Designing an antibody Fv against a bacterial glycosyltransferase

The target is a glycosyltransferase from Flavobacterium psychrophilum, possibly a single domain of it. The site is a surface of helices and loops where acidic side chains mix with hydrophobic ones, asparagines and lysines. Every structure and outcome here is a computer prediction, and none is measured.

Target sequence: LGDGYKRQAYGRIDDEVKNYSLLIDAYSFSELPKNNIFLYILGDGKDLKKLKDKVVKLKLSDKVKFCDKQVNPFPYVKQAICTVLTSKFEGFPRVVIESLALNTPVISVNCKSGPEEIIINKKNGLLVDNNNIELLSEAMNKMVLDHDLYSLCKKYAKDSIEYLSLENISKEWNKLLES

Starting antibody: VH: EVQLQQSGPELVKPGASVKMSCKASGYTFSDFLRHWVKQKPGQGLEWIGYITLGQGDTKYNEKFKGKATLTSDKSSSTAYMELSSLTSEDSAVYYCARLFNYRYWGQGTLVTVSA VL: DIVMTQSPATLSVTPGDRVSLSCRASQSVGKMVHWYRQKSHESPRLLIKYATSLSSGIPSRFSGSGSGSDFTLSINSVEPEDVGVYYCQNTQSDPWTFGSGTKLEIK

In silico complex, binder last:
């Protein structure tokens, strides 16, 4: 149950230290740490020390792992139970699509003109109404503690983006016809 | 340690409105949800809705839309619930709580609607 | 809405008895179920979270089991202080509905 199974959640935070703090707080309040599900955070910045200190204060140093270089994220995402996104940022649609393409469901805050165009709640991931510690923590819990939900989300993750691949091909074709 | 202190009992007439409060004290209170739950005398529990204290975002059980209005004041860590157009069906104890696997419940506010 | 059906409605027992209280969800909720006890004139108190996890400060005679749609709260040796009404609650999908309760009484 260790190596070949998804025992981690992957967090992606690009914008602000408060969003990193929100993710860590939500993880801390969730059932994930005591179920030995690690949180991997891809981040590199001047506030990283504050976040590591927070993790130490919460006594989660053995559960929260920081990737402190631009390591290839795909192996981490592929092995994860889910990808967790706490806010909208420039790479948001690509990160969601990449996670789904790797058969990894996505938990994201529902923002206008963003995640809801790609994430179908309870089908390929979970949409959280706002950046709230308890709501995000419960979404993490659902993904881990509702096996039927997880199985459905994993089953549909890759298939849900096949539509977008077809749309992209059609868009390129229309571009050729117009020029 | 987290504590939820609710406002005192209310005796009100049919058709009136009542507003009750739920003040949180303790170490870690910013931005946590405040849930509201109704319990009629001798009966079970009904979830009414929640509010986020920071952003003021609300979610309601559809049954209570139009009946309950949730507001908050982040600076005082206080959530409020207003019940409108009161009838005898609104006579109940109203609890505030943090429900997602937390044990923090207020002591309840008794509302009695009497002609 | 997910309906949480509790049985029995009332359970009369002798101190020391082993008892089991049932809660059934109208659709699968995984382990997103919590159990509360409400003593007379008190607020509800969380006993079991996420179907199986004992809440902090709750005696070990309490336990929970189940996943999906069928859940059980067990008390392996009932004490007089356990008198009260027991509620299960769904938190998989809003509205976060409670069951109708099981009243535990001492004979």
């Amino acid at each position: 149950l260790g190596d070949g199974y998804k025992r981690q959640a992957y967090g992606r935070i690009d914008d602000e230290v408060k969003n990193y703090s929100l993710l860590i707080d939500a993880y801390s309040f969730s059932e994930l740490p005591k179920n030995n599900i690690f949180l991997y955070i891809l981040g590199d910045g001047k506030d990283l020390k504050k976040l590591k200190d927070k993790v130490v204060k919460l006594k989660l140093s053995d559960k929260v792992k920081f990737c402190d270089k631009q390591v290839n994220p795909f192996p981490y995402v592929k092995q994860a139970i889910c990808t967790v996104l706490t806010s909208k940022f420039e790479g948001f649609p690509r990160v969601v699509i990449e996670s789904l393409a790797l058969n990894t469901p996505v938990i994201s805050v529902n923002c206008k003109s963003g995640p809801e165009e790609i994430i179908i709640n309870k089908k390929n991931g979970l949409l959280v109404d706002n950046n709230n510690i308890e709501l995000l923590s419960e979404a993490m819990n659902k993904m881990v503690l509702d096996h039927d939900l997880y199985s459905l989300c994993k089953k549909y993750a890759k298939d849900s983006i096949e539509y977008l691949s077809l749309e992209n091909i059609s868009k390129e074709w229309n571009k050729l016809l117009e020029s | 340690e987290v504590q939820l202190q609710q406002s005192g009992p209310e005796l009100v007439k049919p058709g009136a409105s009542v507003k009750m409060s739920c003040k949180a004290s303790g170490y870690t209170f910013s931005d946590f949800l405040r849930h509201w739950v109704k319990q009629k005398p001798g009966q079970g529990l009904e979830w009414i809705g929640y509010i986020t204290l920071g952003q003021g975002d609300t979610k309601y059980n559809e049954k209570f839309k139009g009946k309950a209005t949730l507001t908050s004041d982040k600076s005082s860590s206080t959530a409020y619930m207003e019940l409108s157009s009161l009838t005898s069906e609104d006579s109940a104890v109203y609890y505030c709580a943090r429900l997602f696997n937390y044990r923090y419940w207020g002591q309840g506010t008794l509302v009695t609607v009497s002609a | 809405d997910i309906v949480m059906t509790q049985s029995p409605a009332t359970l009369s027992v002798t101190p020391g008895d082993r008892v089991s209280l049932s809660c059934r969800a109208s659709q699968s909720v995984g382990k997103m179920v919590h159990w509360y006890r409400q003593k007379s004139h008190e607020s509800p108190r969380l006993l079991i979270k996420y179907a199986t996890s004992l809440s902090s400060g709750i005696p070990s005679r309490f336990s929970g089991s189940g996943s999906g749609s069928d859940f059980t709260l067990s008390i392996n040796s009932v004490e007089p202080e356990d008198v009260g009404v027991y509620y299960c609650q769904n938190t998989q999908s809003d509205p976060w509905t409670f069951g109708s309760g099981t009243k535990l009484e001492i004979k």

Numbering is sequential along each chain. Antibody residues are marked VH or VL, and unmarked residues belong to the target. At the start, VH lies against F29, N132 to L135 and E138, while VL covers E31 and residues from E138 to D148. Each mutant is made from the best design so far and compared with it, and its changes are kept only if computed binding goes up.

Q: What happens with VH T52→L, VL K31→L and VL M32→D?

A: Computed binding goes down sharply. VL K31 originally lies against L145 and shares a backbone hydrogen bond with it, while VL M32 rests on N141 and K142. The mutant cannot be placed reliably, so repulsion between the new aspartate and nearby target acids is only a possibility.

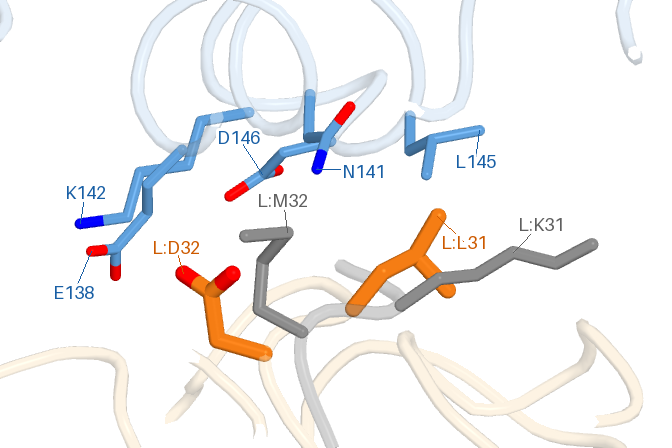
VL M32→D and VL K31→L are shown near N141, K142 and L145, with old side chains gray, new ones orange and target residues blue. Throughout, dashed lines are the polar contacts of just the one model drawn; the discussion ignores those that don't recur across predictions.

Q: What do VH R98→G, VL G30→N and VL Y50→H do?

A: They send computed binding far down. VL N30 gains a hydrogen bond to D146, but VH G98 no longer brushes E134. VL H50 bonds to E31 and E138 yet loses the tyrosine's packing and hydrogen bond with N141, perhaps because its ring is too short to span the patch.

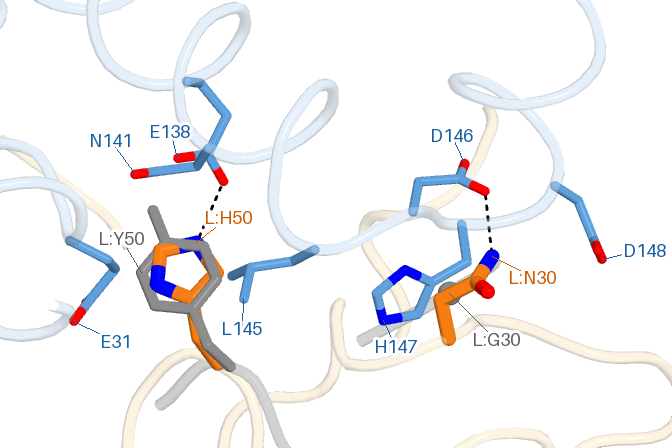
VL Y50→H and VL G30→N appear with E31, E138, N141 and D146.

Q: How do VH Y50→W and VH N101→V fare?

A: Computed binding goes down. The tryptophan rests on L135 as the tyrosine does, the valine gives up faint contacts with F29 and E31, and the VH F100 backbone gains a hydrogen bond to E134. These contacts do not clearly explain the decline.

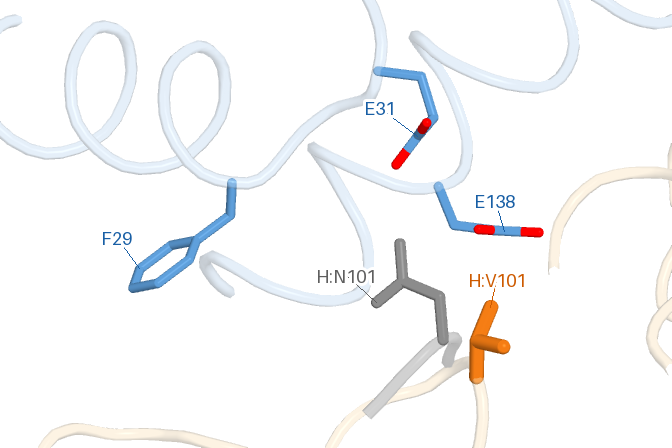
VH N101→V is drawn with F29, E31 and E138.

Q: What follows from VH R98→K, VL Y50→L and VL S93→G?

A: Computed binding drops steeply, and no dependable pose emerges. VH R98 and VL S93 only graze the target, whereas VL Y50 hydrogen bonds to E138 and N141. A leucine side chain cannot do that, making it a plausible but unproven cause.

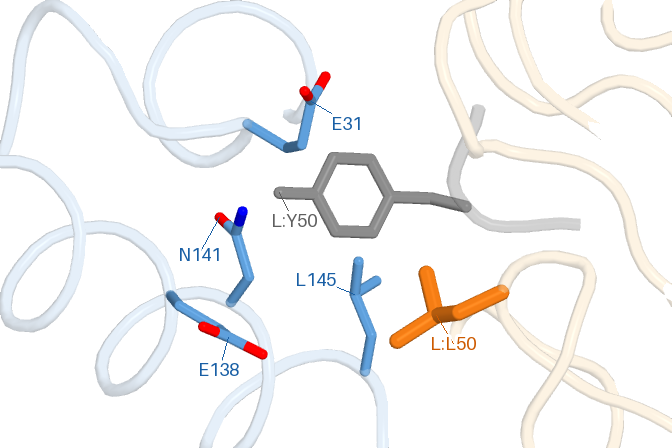
VL Y50→L is shown among E31, E138, N141 and L145.

Q: What about VH Y27→T, VL G30→N and VL K31→L?

A: Computed binding goes down a long way. VL N30 bonds to D146 and VL L31 still touches L145, but the backbone hydrogen bond to L145 disappears, as does the bond from VL S28 to D148. VH position 27 has no lasting target contact either way, so any effect there is probably on loop shape.

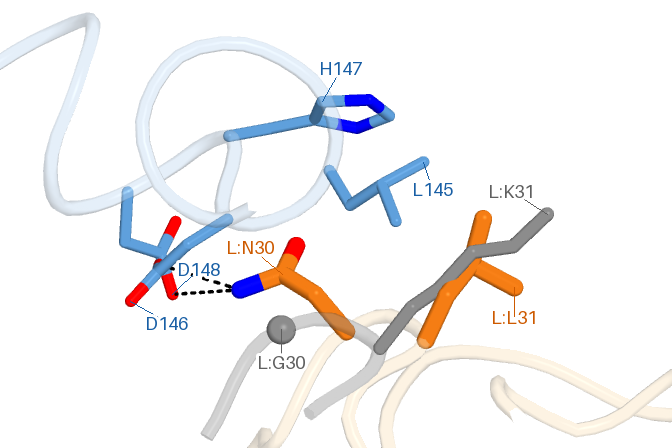
VL G30→N and VL K31→L appear beside L145, D146 and D148.

Q: What is the effect of VH F100→M, VL Y50→R and VL S53→E?

A: The result is a large fall in computed binding. Both replaced aromatic rings lie against E138 beforehand, and the glutamate puts a negative charge near E31. Lost packing or repulsion could matter, but the mutant's placement is too uncertain to tell.

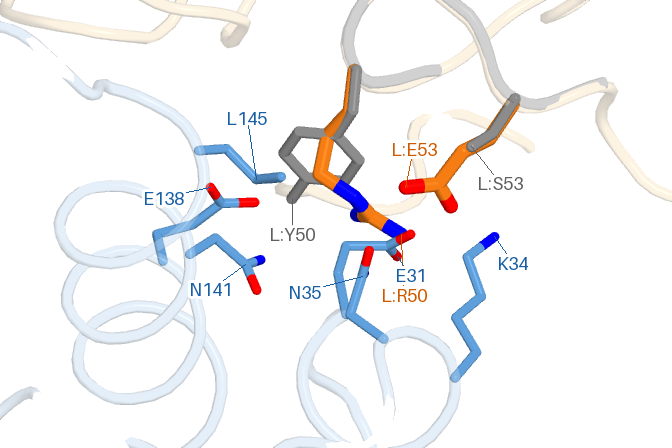
VL Y50→R and VL S53→E are overlaid on the earlier design's pose, near E31, K34, E138 and N141.

Q: What comes of VH F32→Y, VH R98→P and VH Y102→F?

A: Computed binding goes down markedly. VH F32 touches F29, I133 and E134, but its replacement keeps only E134, while VH position 102 shifts from E134 to F29. The added hydroxyl may suit the hydrophobic patch poorly, or the proline, which still grazes E134, may distort CDR-H3.

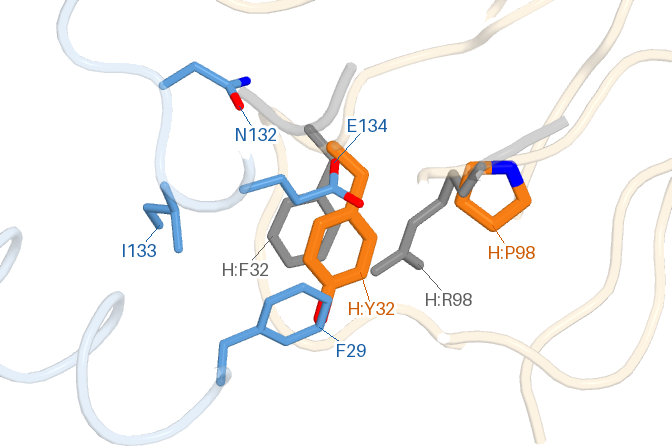
VH F32→Y and VH R98→P are drawn with F29, I133 and E134.

Q: What happens with VH D31→Q and VL T91→R?

A: Computed binding goes up, and both changes carry forward. VH Q31 keeps the backbone hydrogen bond to N132 and adds packing against I133. VL T91 only skims K142, whereas the arginine forms a salt bridge with E138. The VH F100 backbone also gains a bond to E134. Removing an acid and adding a base plausibly suits this acidic surface, though the two effects cannot be separated.

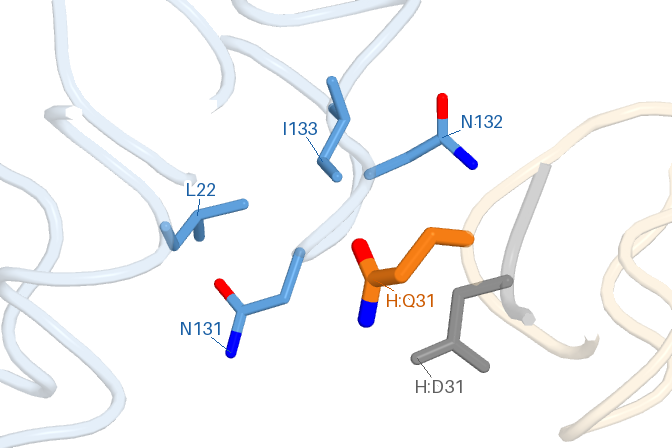
VH D31→Q is shown with L22, N131, N132 and I133.

Q: How do VH Q31→L and VH F32→L fare?

A: Computed binding falls heavily. In the best design so far, VH Q31 engages N132 and I133, and VH F32 lightly touches N132 and E134. The mutant has no trustworthy pose, so contacts cannot explain the loss.

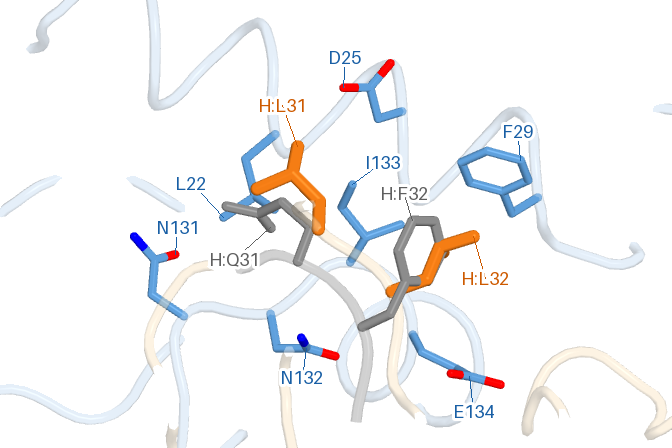
VH Q31→L and VH F32→L appear near F29, N132, I133 and E134.

Q: What do VH T52→F and VH F100→N do?

A: They bring computed binding down. VH F52 spreads over N130, N131 and N132, where the threonine only brushes N132. VH N100 still touches E134 but loses the backbone bond to it and the packing on F29, which may outweigh that gain.

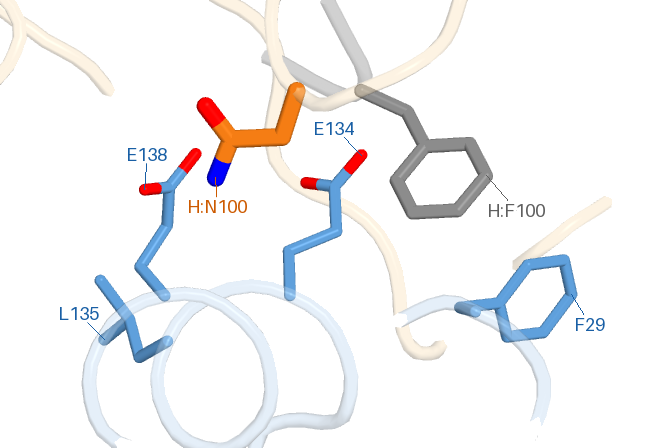
VH F100→N is drawn with F29, E134, L135 and E138.

Q: What follows from VH S30→H, VH L33→R and VL S53→N?

A: Computed binding goes down sharply. VH R33 adds salt bridges to E134 and E138 but loses the leucine's contact with N132, and the hydrogen bonds from VH F100 to E134 and VL Y50 to E138 vanish. The arginine may be displacing those acids' existing partners. VL position 53 switches its bond from K34 to E31, and VH position 30 stays off the target.

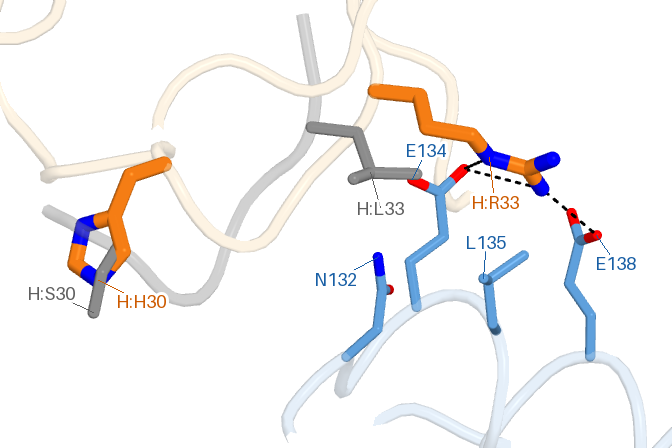
VH L33→R and VH S30→H are shown with N132, E134, L135 and E138.

Q: What about VH T52→N, VH Q55→K and VL M32→F?

A: Computed binding goes up, and all three changes are kept. Two largely idle positions now engage D129, VH N52 through a hydrogen bond and VH K55 through a salt bridge. VL F32 covers K142, L145 and D146, where the methionine meets N141 and K142. The pose shifts, releasing VL S28 from D148 and VL K31 from L145, so those contacts appear dispensable. Charge pairing and broader packing may both contribute.

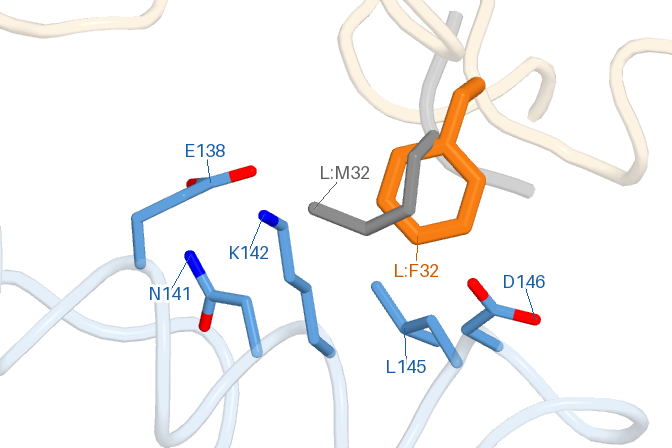
VL M32→F appears with N141, K142, L145 and D146.

Q: What is the effect of VH S30→T and VH N101→P?

A: Computed binding declines. VH position 30 remains marginal, and the proline makes a new contact with F29. However, VH L99 leaves F29 and E134, and VH F100 loses its backbone bond to E134, suggesting that proline reshapes the loop.

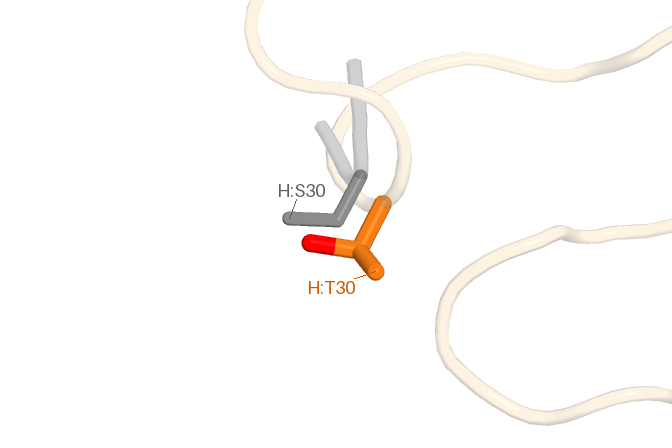
VH S30→T is shown with no target residue close enough to draw.

Q: What comes of VH S30→T and VH N101→P together with VL Q92→Y?

A: Computed binding again goes down. Where the glutamine only grazes D146, VL Y92 rests against it and makes a backbone hydrogen bond to K142. VH F100 still loses its bond to E134, VH L99 leaves F29, and VL L54 loses a backbone bond to K34. The tyrosine does not rescue the other two changes.

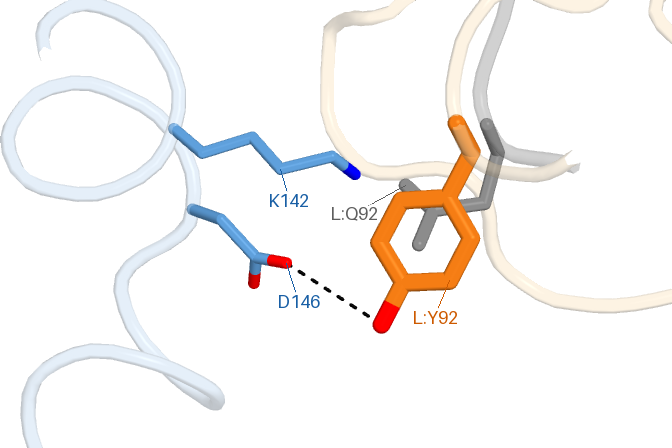
VL Q92→Y is drawn beside K142 and D146.

The best design overall carries VH D31→Q, VH T52→N, VH Q55→K, VL M32→F and VL T91→R. Its computed binding is far above that of the start, and its interface is predicted with confidence.

Final antibody: VH: EVQLQQSGPELVKPGASVKMSCKASGYTFSQFLRHWVKQKPGQGLEWIGYINLGKGDTKYNEKFKGKATLTSDKSSSTAYMELSSLTSEDSAVYYCARLFNYRYWGQGTLVTVSA VL: DIVMTQSPATLSVTPGDRVSLSCRASQSVGKFVHWYRQKSHESPRLLIKYATSLSSGIPSRFSGSGSGSDFTLSINSVEPEDVGVYYCQNRQSDPWTFGSGTKLEIK

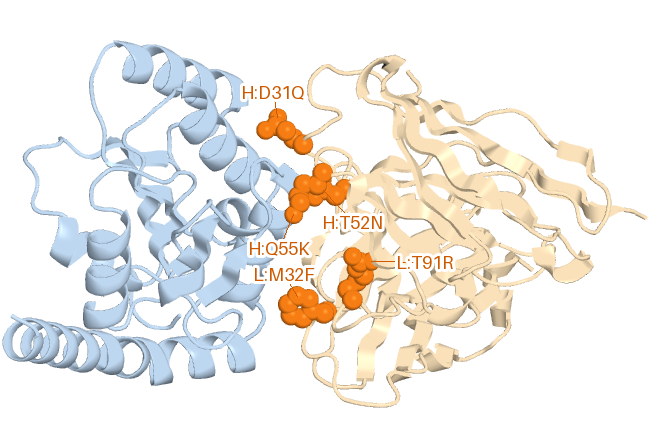
The whole final complex shows the target in pale blue and the antibody in pale orange, with side chains that differ from the start as orange spheres.

The predictions favor a VH that holds I133 and E134 through backbone hydrogen bonds from VH Q31, VH L33 and VH F100, with VH H35 also bonding to E134. Hydrophobic side chains at VH positions 32, 33, 99 and 100 supply the surrounding packing, while an amide at VH position 52 and a positive charge at VH position 55 suit D129. On VL, they favor tyrosine at position 50, reaching E31, E138, N141 and L145, an aromatic ring at position 32, and a small polar residue at position 53 for E31 and K34. VL R91 belongs to a favorable pair of changes, although its salt bridge is absent from the final pose.

Because changes come in groups, the warnings are tentative. The predictions disfavor mutants that replace VL Y50, VH F32 or VH F100, put proline into CDR-H3, add acids near the target's own, or place arginine at VH position 33. New contacts alone do not guarantee that computed binding goes up.